Engineer: The target is a PepSY domain-containing protein from Micrococcales: MSDLAEARAAKERLAAELGDRVGVIGVGLERVPDGYCVRVNVRDEATGEQVPATVDGVEVRVAVVGTIRIEG

The starting antibody Fv, numbered sequentially along each chain, is: VH: EVQLVQSGAEVKKPGSSVKVSCKASGGTFSSHIVSWVRQAPGQGLEWMGGIIPNLGLVNYAQKFQGRVTITADESTSTAYMELSSLRSEDTAVYYCARLEPFLHGADIWGQGTLVTVSS VL: NFMLTQPHSVSESPGKTVTISCTRSSGSKVELDIYWYQQRPGSAPTTVIYRDDKRPSGVPDRFSGSIDSSSNSASLTISGLKTEDEADYYCQSSDGLTLVVVFGGGTKLTVL

The predicted pose of the binder on its target:
């Protein structure tokens, strides 16, 4: 796992790489037992499959956040 | 440069509704979140709710659930907040803010809209 | 969700340095960045620190932000205080899951 500085740098790089990609909700850090990983919250699994599993050696965890209310 | 321009001040009677608009001038909302925040006289900032216009995703603070409706029109780059069943306690300045995509912090604030609810 | 706690007020003399704290309540699993907003009387808030420690264009370098993960806190530091810095300051974060935005209670900075 990665220290805070490495994880913050990876998060910023991933957020920039994702740009304004439709279906990404949030990009942040998640505390794990031995450091940090990057956490990406997405609307659906299809979007999640477009998110890389690592960025600069830092683990990226994806979660589908299905509890956000959709209004059309 | 993008600016958020809000509709003008309003004076309302208790029990009525108000609808405040927030237009992105010089840009669009794209994948940004538009958040609505109010500030009663002498008080701090209070989050009301937000919307991601291009996903149609919306959420509200529990305090306002049932009274607030947030919508957006991508074709005009305008977001709206409607608050119903107004009370004197709803007298406040209402702000819209554009949040950075994915990071959920404001990069642009609207100028604010004073809503006065007189009993 | 979580709460962000700020001191109600701080004061310091012109030319000196002040630090405003912002402490996150425990139990938060996902950490999104801390943002700091300045609000002068009668004006809308403006962003002075984004993404924990970055300054928007036009914000003087005497404004700085920092994070201390061991204490679940963030700090806004203003050095070389000027009377124009007298304002209310708010920290803000988000849970990243539900669009919820959380503000600190605000800190009134008085420059004596």
């Amino acid at each position: 796992m990665s220290d805070l500085a490495e994880a913050r740098a990876a998060k910023e790089r991933l957020a920039a790489e994702l740009g304004d990609r439709v279906g990404v909700i949030g990009v942040g850090l998640e505390r794990v037992p031995d450091g940090y990983c990057v956490r990406v919250n997405v609307r659906d699994e299809a979007t999640g499959e477009q998110v890389p599993a690592t960025v600069d050696g830092v683990e990226v965890r994806v979660a589908v956040v299905g509890t956000i209310r959709i209004e059309g | 440069e993008v600016q958020l321009v809000q509709s003008g001040a309003e004076v309302k009677k208790p029990g009525s509704s108000v609808k405040v608009s927030c237009k992105a001038s010089g840009g669009t909302f794209s994948s940004h979140i538009v958040s609505w925040v109010r500030q009663a006289p002498g008080q701090g900032l209070e989050w009301m709710g937000g919307i991601i216009p291009n996903l149609g995703l919306v959420n509200y603070a529990q305090k306002f659930q049932g009274r607030v409706t947030i919508t957006a029109d991508e074709s005009t780059s305008t977001a709206y907040m409607e608050l119903s069943s107004l009370r004197s306690e709803d007298t406040a300045v209402y702000y819209c803010a554009r949040l950075e995509p994915f990071l959920h912090g404001a990069d642009i604030w609207g100028q604010g809209t004073l809503v006065t609810v007189s009993s | 969700n979580f709460m962000l706690t700020q001191p109600h007020s701080v004061s310091e003399s012109p030319g000196k340095t002040v630090t405003i704290s912002c402490t996150r309540s425990s139990g938060s699993k996902v950490e999104l960045d801390i943002y700091w907003y300045q609000q002068r009387p009668g004006s809308a808030p403006t962003t002075v620190i984004y993404r924990d420690d970055k300054r928007p264009s036009g914000v003087p370098d005497r404004f700085s932000g920092s994070i201390d993960s061991s204490s679940n806190s963030a700090s806004l530091t203003i050095s070389g205080l000027k009377t124009e810095d007298e304002a209310d300051y708010y920290c803000q974060s988000s849970d990243g899951l539900t669009l919820v935005v959380v503000f600190g209670g605000g800190t009134k900075l008085t420059v004596l």

Analyst: All structures and binding outcomes here are predictions, with no experiment behind them.

Engineer: The first round is heavy-chain Ser31Pro, in CDR-H1, where the serine rests against target Asp20. What happens?

Analyst: By the model, binding is about as likely as before, so the starting sequence remains the working design. Proline keeps the Asp20 contact, suggesting that the serine hydroxyl is dispensable.

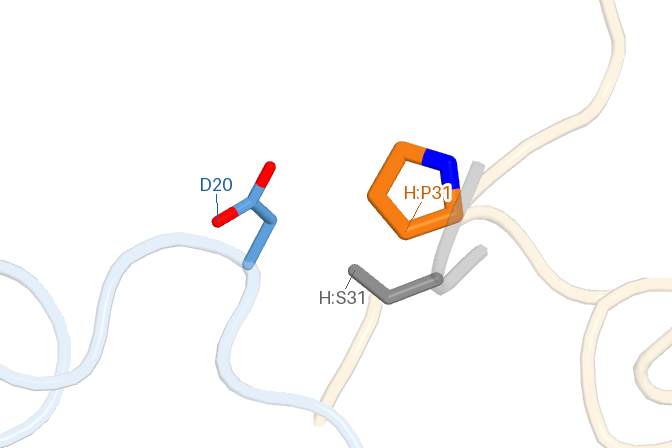
Heavy-chain Ser31Pro beside target Asp20, with the old side chain in gray, the new one in orange and the target in blue. Only one of the repeated predictions is pictured each time, with dashes for its possible hydrogen bonds; some don't hold up in repeat predictions, and the text doesn't count them.

Engineer: Light-chain Arg51, in CDR-L2, only grazes the target's helical residues Arg8 and Glu12. How does Arg51Trp fare?

Analyst: The model makes it less likely to bind, and arginine stays. Tryptophan lies against Glu12, but a neutral ring probably suits that acidic neighbor less well than a flexible, positive side chain.

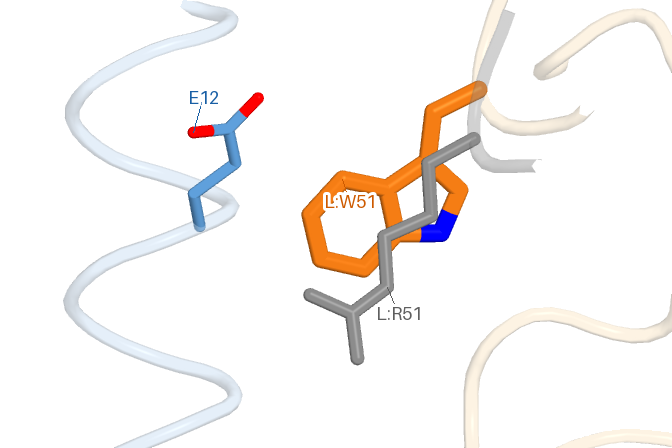
Light-chain Arg51Trp with target Glu12.

Engineer: In CDR-H3, heavy-chain His104 leans on target Ile25 and hydrogen-bonds to its backbone. What about His104Met?

Analyst: Binding becomes less likely in the model, so histidine is kept. Methionine makes only a glancing contact with Ile25. It lacks the polar ring nitrogens of histidine, and the lost hydrogen bond is the likely cost.

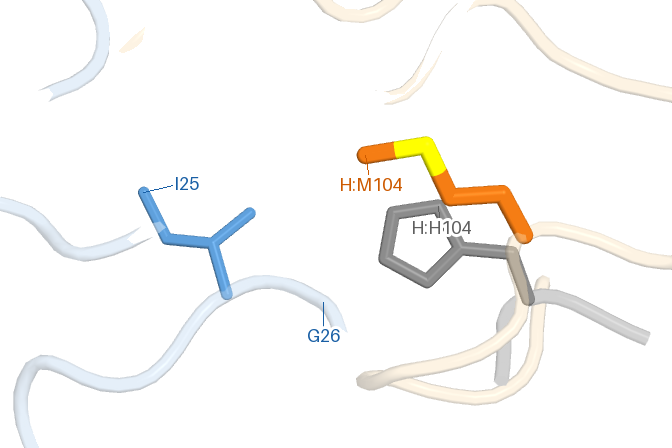
Heavy-chain His104Met with target Ile25 and Gly26.

Engineer: Light-chain Leu32, in CDR-L1, sits against Gly28 in a target strand. What does Leu32Tyr do?

Analyst: This variant is more likely to bind, by the model, and becomes the working design. Tyrosine lies over target Gly26 and Val27 and hydrogen-bonds to target Asn41. Glycines leave a strand's backbone exposed, so a flat ring may fit this surface better than branched leucine.

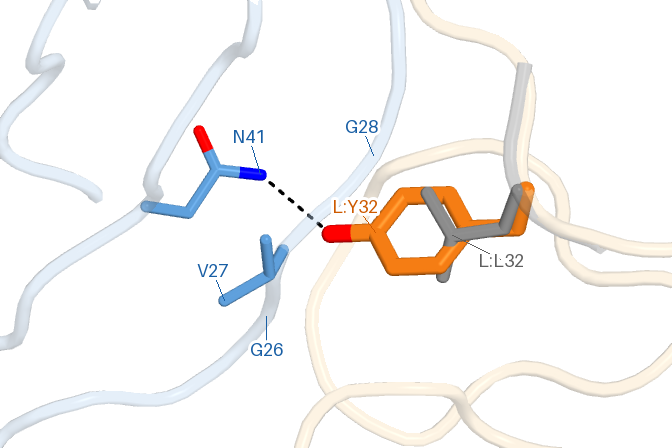
Light-chain Leu32Tyr with target Gly26, Val27, Gly28 and Asn41.

Engineer: Next is light-chain Gly96Asn, in CDR-L3. In the working design, the glycine just brushes target Asn41.

Analyst: The predicted chance of binding holds level, and glycine stays. A hydrogen bond to Asn41 forms, but through the binder's backbone, so the added side chain seems to offer little.

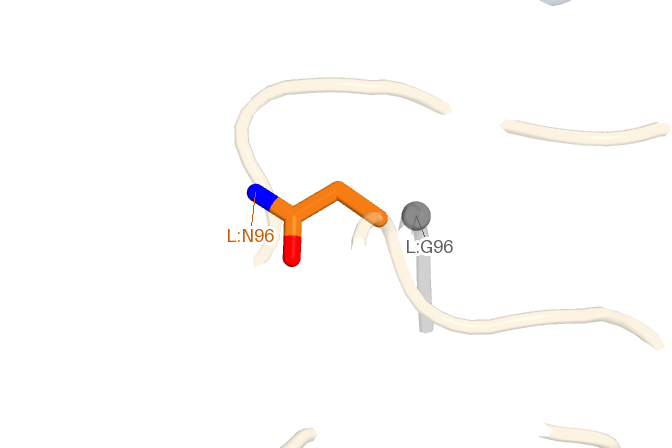
The light-chain Gly96Asn site, with no target residue near enough to draw.

Engineer: Heavy-chain Leu55, in CDR-H2, lightly touches target loop residues Val22, Gly23 and Arg43. How does Leu55Val compare?

Analyst: The model finds the two about equally likely to bind, so leucine remains. Valine's backbone hydrogen-bonds to Arg43, while light-chain Tyr32 shifts its hydrogen bond from target Asn41 to the backbone of target Val27. With leucine so loosely engaged, shortening it probably sacrifices little.

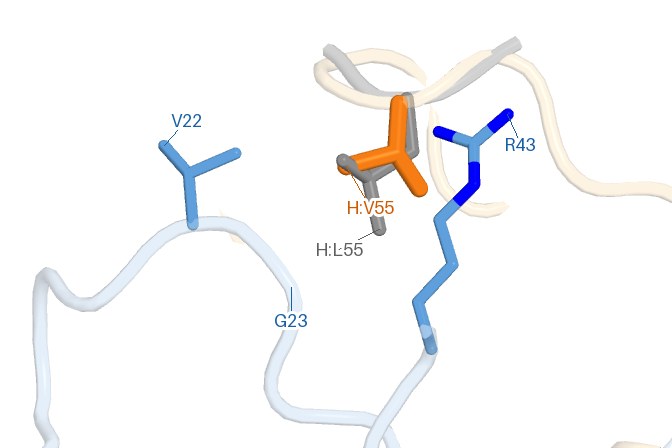
Heavy-chain Leu55Val with target Val22, Gly23 and Arg43.

Engineer: And heavy-chain Val34Ile? That CDR-H1 valine has no lasting contact with the target.

Analyst: Binding is predicted to be no more or less likely, and valine is retained. Isoleucine does not engage the target either. Light-chain Glu31 settles against target Arg31, without evident benefit.

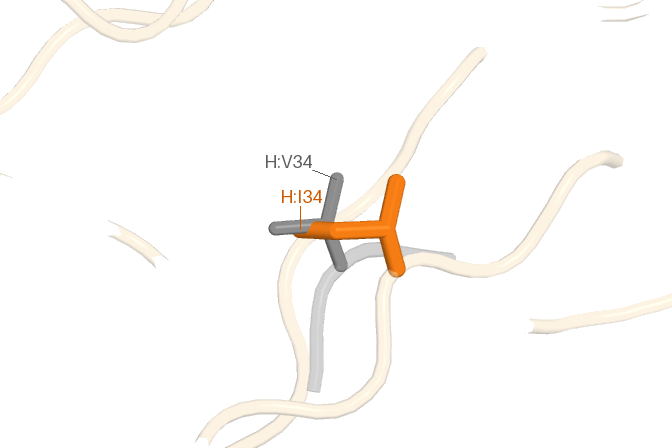
The heavy-chain Val34Ile site, with no target residue in drawing range.

Engineer: Light-chain Asp52, in CDR-L2, forms a salt bridge with target Arg8. What follows from Asp52Lys?

Analyst: The variant is far less likely to bind, by the model, so aspartate stays. Lysine reaches target Glu12 for a new salt bridge, but it also lies against Arg8, bringing positive charges together. Neighboring light-chain Asp53 loses its own bridge to Arg8. The reversal seems to undo the whole acidic grip on that arginine.

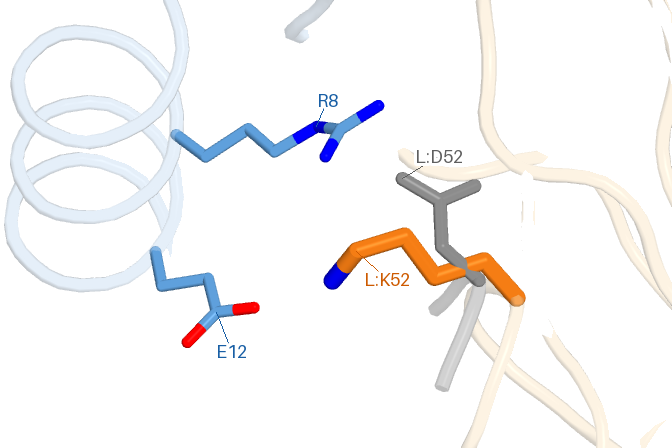
Light-chain Asp52Lys with target Arg8 and Glu12.

Engineer: Heavy-chain Ser30, in CDR-H1, hydrogen-bonds to target Asp20. What is the result of Ser30Phe?

Analyst: There is little change in the modelled likelihood of binding, and serine remains. Phenylalanine finds no stable partner, and heavy-chain Phe102 also loses contact with Asp20. That loop aspartate therefore looks like a minor part of the site.

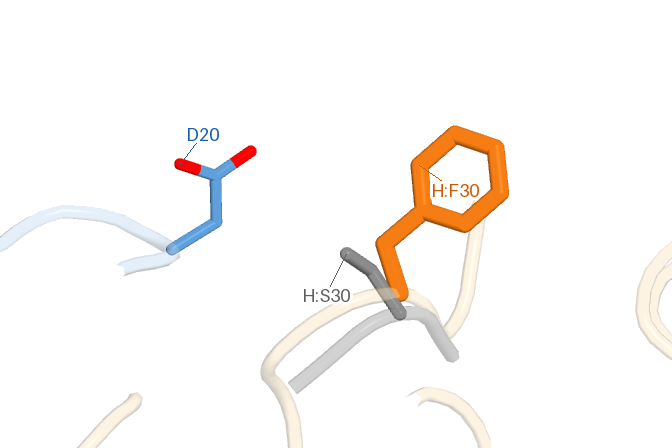
Heavy-chain Ser30Phe with target Asp20.

Engineer: Light-chain Tyr32 covers target Gly26 and Val27 and hydrogen-bonds to target Asn41. What happens with Tyr32Phe?

Analyst: The model rates it about as likely to bind, so the working design keeps tyrosine. Phenylalanine spans target Gly26, Val27 and Gly28 without the hydrogen bond. This suggests that tyrosine's advantage over leucine comes mainly from the aromatic ring, with the hydroxyl optional.

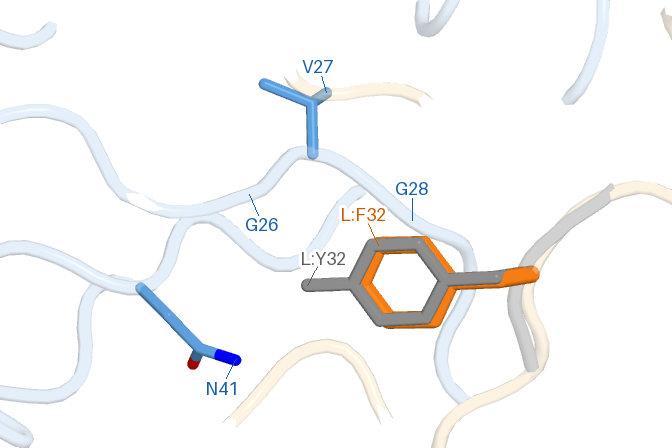
Light-chain Tyr32Phe with target Gly26, Val27, Gly28 and Asn41.

Engineer: Back at light-chain Gly96, with its faint touch on target Asn41, what does Gly96Ser give?

Analyst: Much the same predicted chance of binding, so glycine is kept. Serine makes a backbone hydrogen bond to Asn41, as asparagine does. Glycine itself makes that bond in the starting design, which may be why neither polar side chain helps.

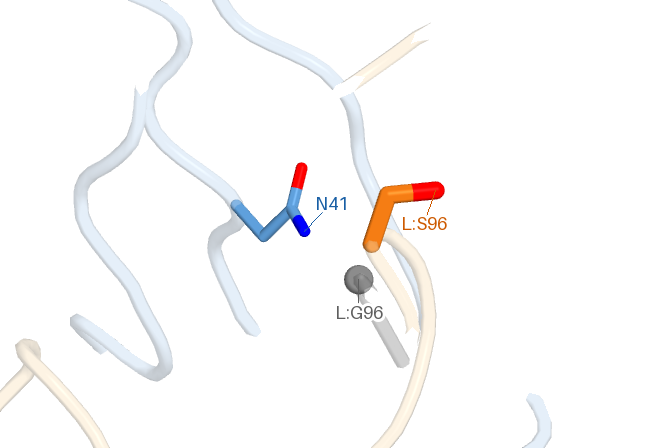
Light-chain Gly96Ser with target Asn41.

Engineer: The next round is light-chain Asp52Pro, again replacing the aspartate paired with target Arg8.

Analyst: By the model, this one is less likely to bind, and aspartate stays. Proline hardly reaches Arg8, although light-chain Asp33 picks up a salt bridge to it. Light-chain Val30 loses contact with target Arg39, and light-chain Tyr32 with target Gly26 and Val27. Both replacements at light-chain position 52 remove the acid, the likely shared cost. Proline may also distort the loop, while lysine's repulsion could explain its larger penalty.

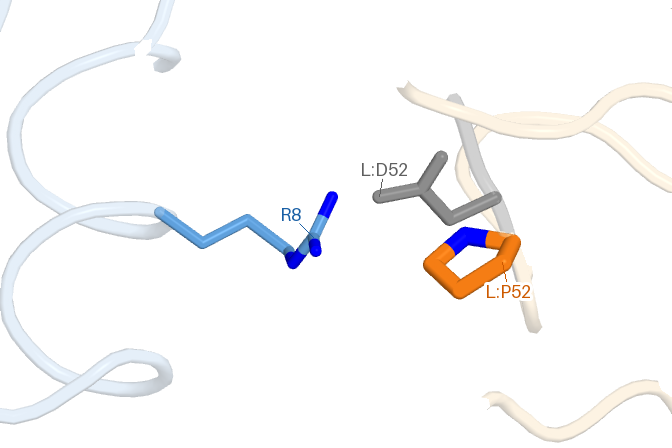
Light-chain Asp52Pro with target Arg8.

Engineer: Heavy-chain Asn59, in CDR-H2, rests on target Ile68. How does Asn59Asp do?

Analyst: Its computed prospects of binding are essentially unchanged, so asparagine remains. Aspartate holds no steady contact with the target. A charged group has little to gain beside isoleucine, and the original contact apparently contributes little.

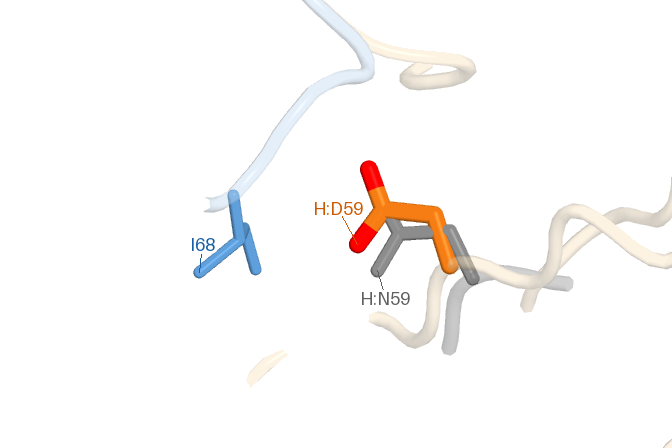
Heavy-chain Asn59Asp with target Ile68.

Engineer: In the same loop, heavy-chain Gly56 skims target Ile70. What about Gly56Phe?

Analyst: Binding comes out about equally likely in the model, and glycine stays. The new residue forms a backbone-to-backbone hydrogen bond with target Glu71. The ring itself finds no surface to cover, which may explain the lack of gain.

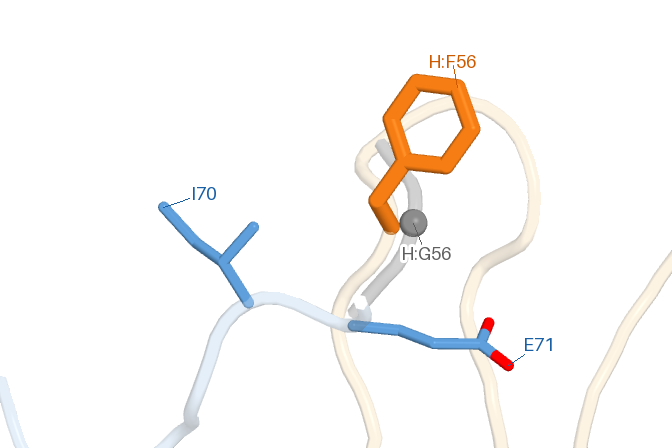
Heavy-chain Gly56Phe with target Ile70 and Glu71.

Engineer: And heavy-chain Gly56Arg, at that same glycine near target Ile70?

Analyst: Again the predicted likelihood of binding hardly moves, and the working design is unchanged. Arginine makes no persistent target contact. Tolerance of such different large residues suggests that a side chain here has room but no useful partner.

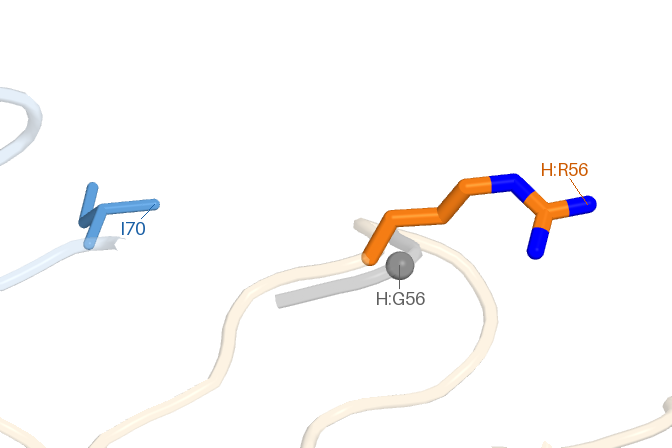
Heavy-chain Gly56Arg with target Ile70.

Engineer: Heavy-chain His104 still hydrogen-bonds to the backbone of target Ile25. How does His104Asn turn out?

Analyst: The model judges it less likely to bind, so histidine is retained. Asparagine only grazes target Ile25 and Gly26, and the hydrogen bond is gone, as with methionine. Polarity alone seems insufficient, and histidine probably has the reach and geometry this bond needs.

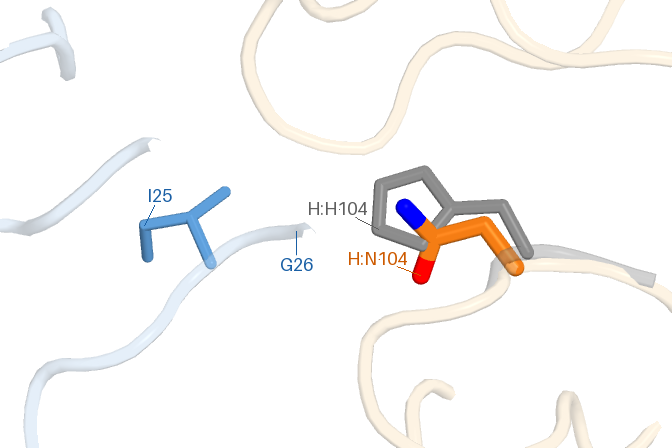
Heavy-chain His104Asn with target Ile25 and Gly26.

Engineer: Light-chain Ser94, in CDR-L3, has no lasting contact with the target. What does Ser94Tyr do?

Analyst: It makes binding more likely, by the model, and joins light-chain Tyr32 in the working design. The new tyrosine has no steady target contact either. Light-chain Glu31 settles against target Arg31, and light-chain Tyr32 moves its hydrogen bond from target Asn41 to the backbone of target Val27. Those same shifts accompany heavy-chain Leu55Val without benefit, so the contacts do not explain this result.

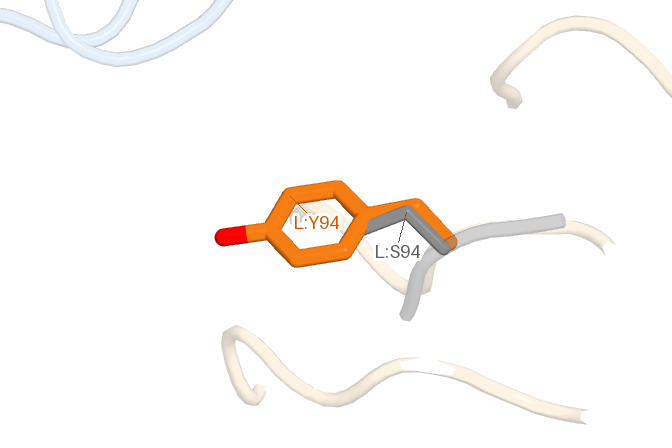
The light-chain Ser94Tyr site, with no target residue close enough to show.

Engineer: Heavy-chain Leu103, in CDR-H3, makes slight contact with target Val27. What comes of Leu103Phe?

Analyst: The predicted chance of binding rises, and the substitution enters the working design. Phenylalanine lies against Lys11 and Ala15 on the target helix. Heavy-chain Phe102 now reaches Ala15 too, heavy-chain Leu57 meets target Ile68, and light-chain Arg51 forms a salt bridge with target Glu12. The larger ring probably fills space beside alanine's methyl group and lysine's hydrocarbon stem, seating the loop more snugly.

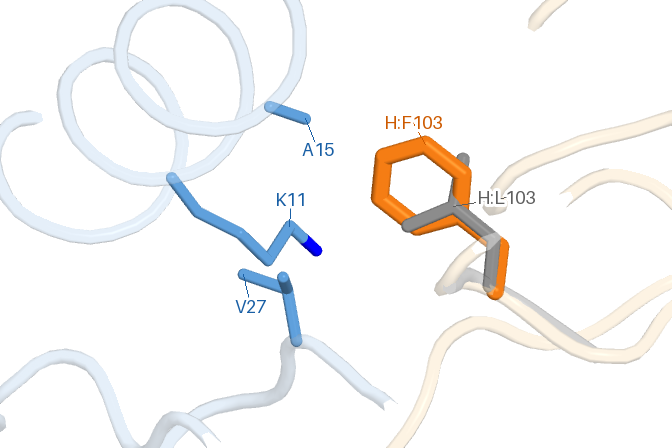
Heavy-chain Leu103Phe with target Lys11, Ala15 and Val27.

Engineer: Which design ranks highest overall?

Analyst: The one combining light-chain Leu32Tyr/Ser94Tyr with heavy-chain Leu103Phe. By the model, it is far more likely to bind than the start, and its interface is predicted with confidence. Its sequence is: VH: EVQLVQSGAEVKKPGSSVKVSCKASGGTFSSHIVSWVRQAPGQGLEWMGGIIPNLGLVNYAQKFQGRVTITADESTSTAYMELSSLRSEDTAVYYCARLEPFFHGADIWGQGTLVTVSS VL: NFMLTQPHSVSESPGKTVTISCTRSSGSKVEYDIYWYQQRPGSAPTTVIYRDDKRPSGVPDRFSGSIDSSSNSASLTISGLKTEDEADYYCQSYDGLTLVVVFGGGTKLTVL

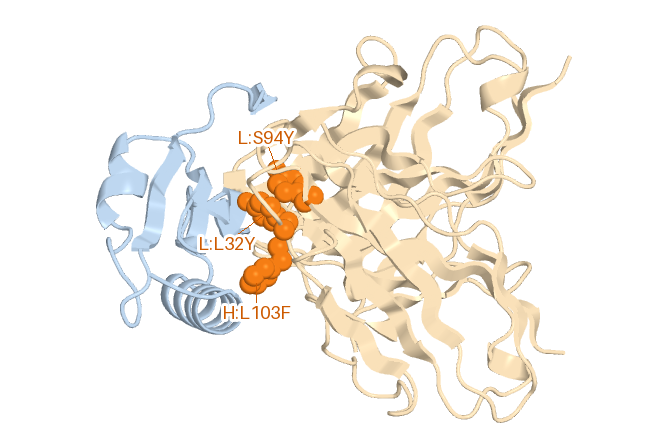
The whole final complex, with the target in pale blue, the binder in pale orange and the side chains that differ from the start as orange spheres.

Engineer: So what does this target want from a binder?

Analyst: The predictions favor aromatic rings on its glycine-rich strand and the nearby helix. Tyrosine or phenylalanine at light-chain 32 covers the strand around target Gly26 to Gly28, and phenylalanine at heavy-chain 103 covers target Lys11 and Ala15. Heavy-chain Phe102 spans both surfaces and pairs backbones with target Val27, as light-chain Glu31 does with target Leu29, though no substitution tests either. Tyrosine is also favored at light-chain 94, for unclear reasons.

Around those rings, they favor matched polar partners: aspartate at light-chain 52, supported by light-chain Asp53, for target Arg8; arginine at light-chain 51 near target Glu12; and histidine at heavy-chain 104 for the backbone of target Ile25. Heavy-chain positions 30, 31, 34, 55, 56 and 59 and light-chain 96 accept the substitutions tried without gain. The changes to avoid are replacing that histidine with a residue that loses its hydrogen bond, trading light-chain Arg51 for a bulky neutral ring, and removing or, above all, reversing the negative charge facing target Arg8.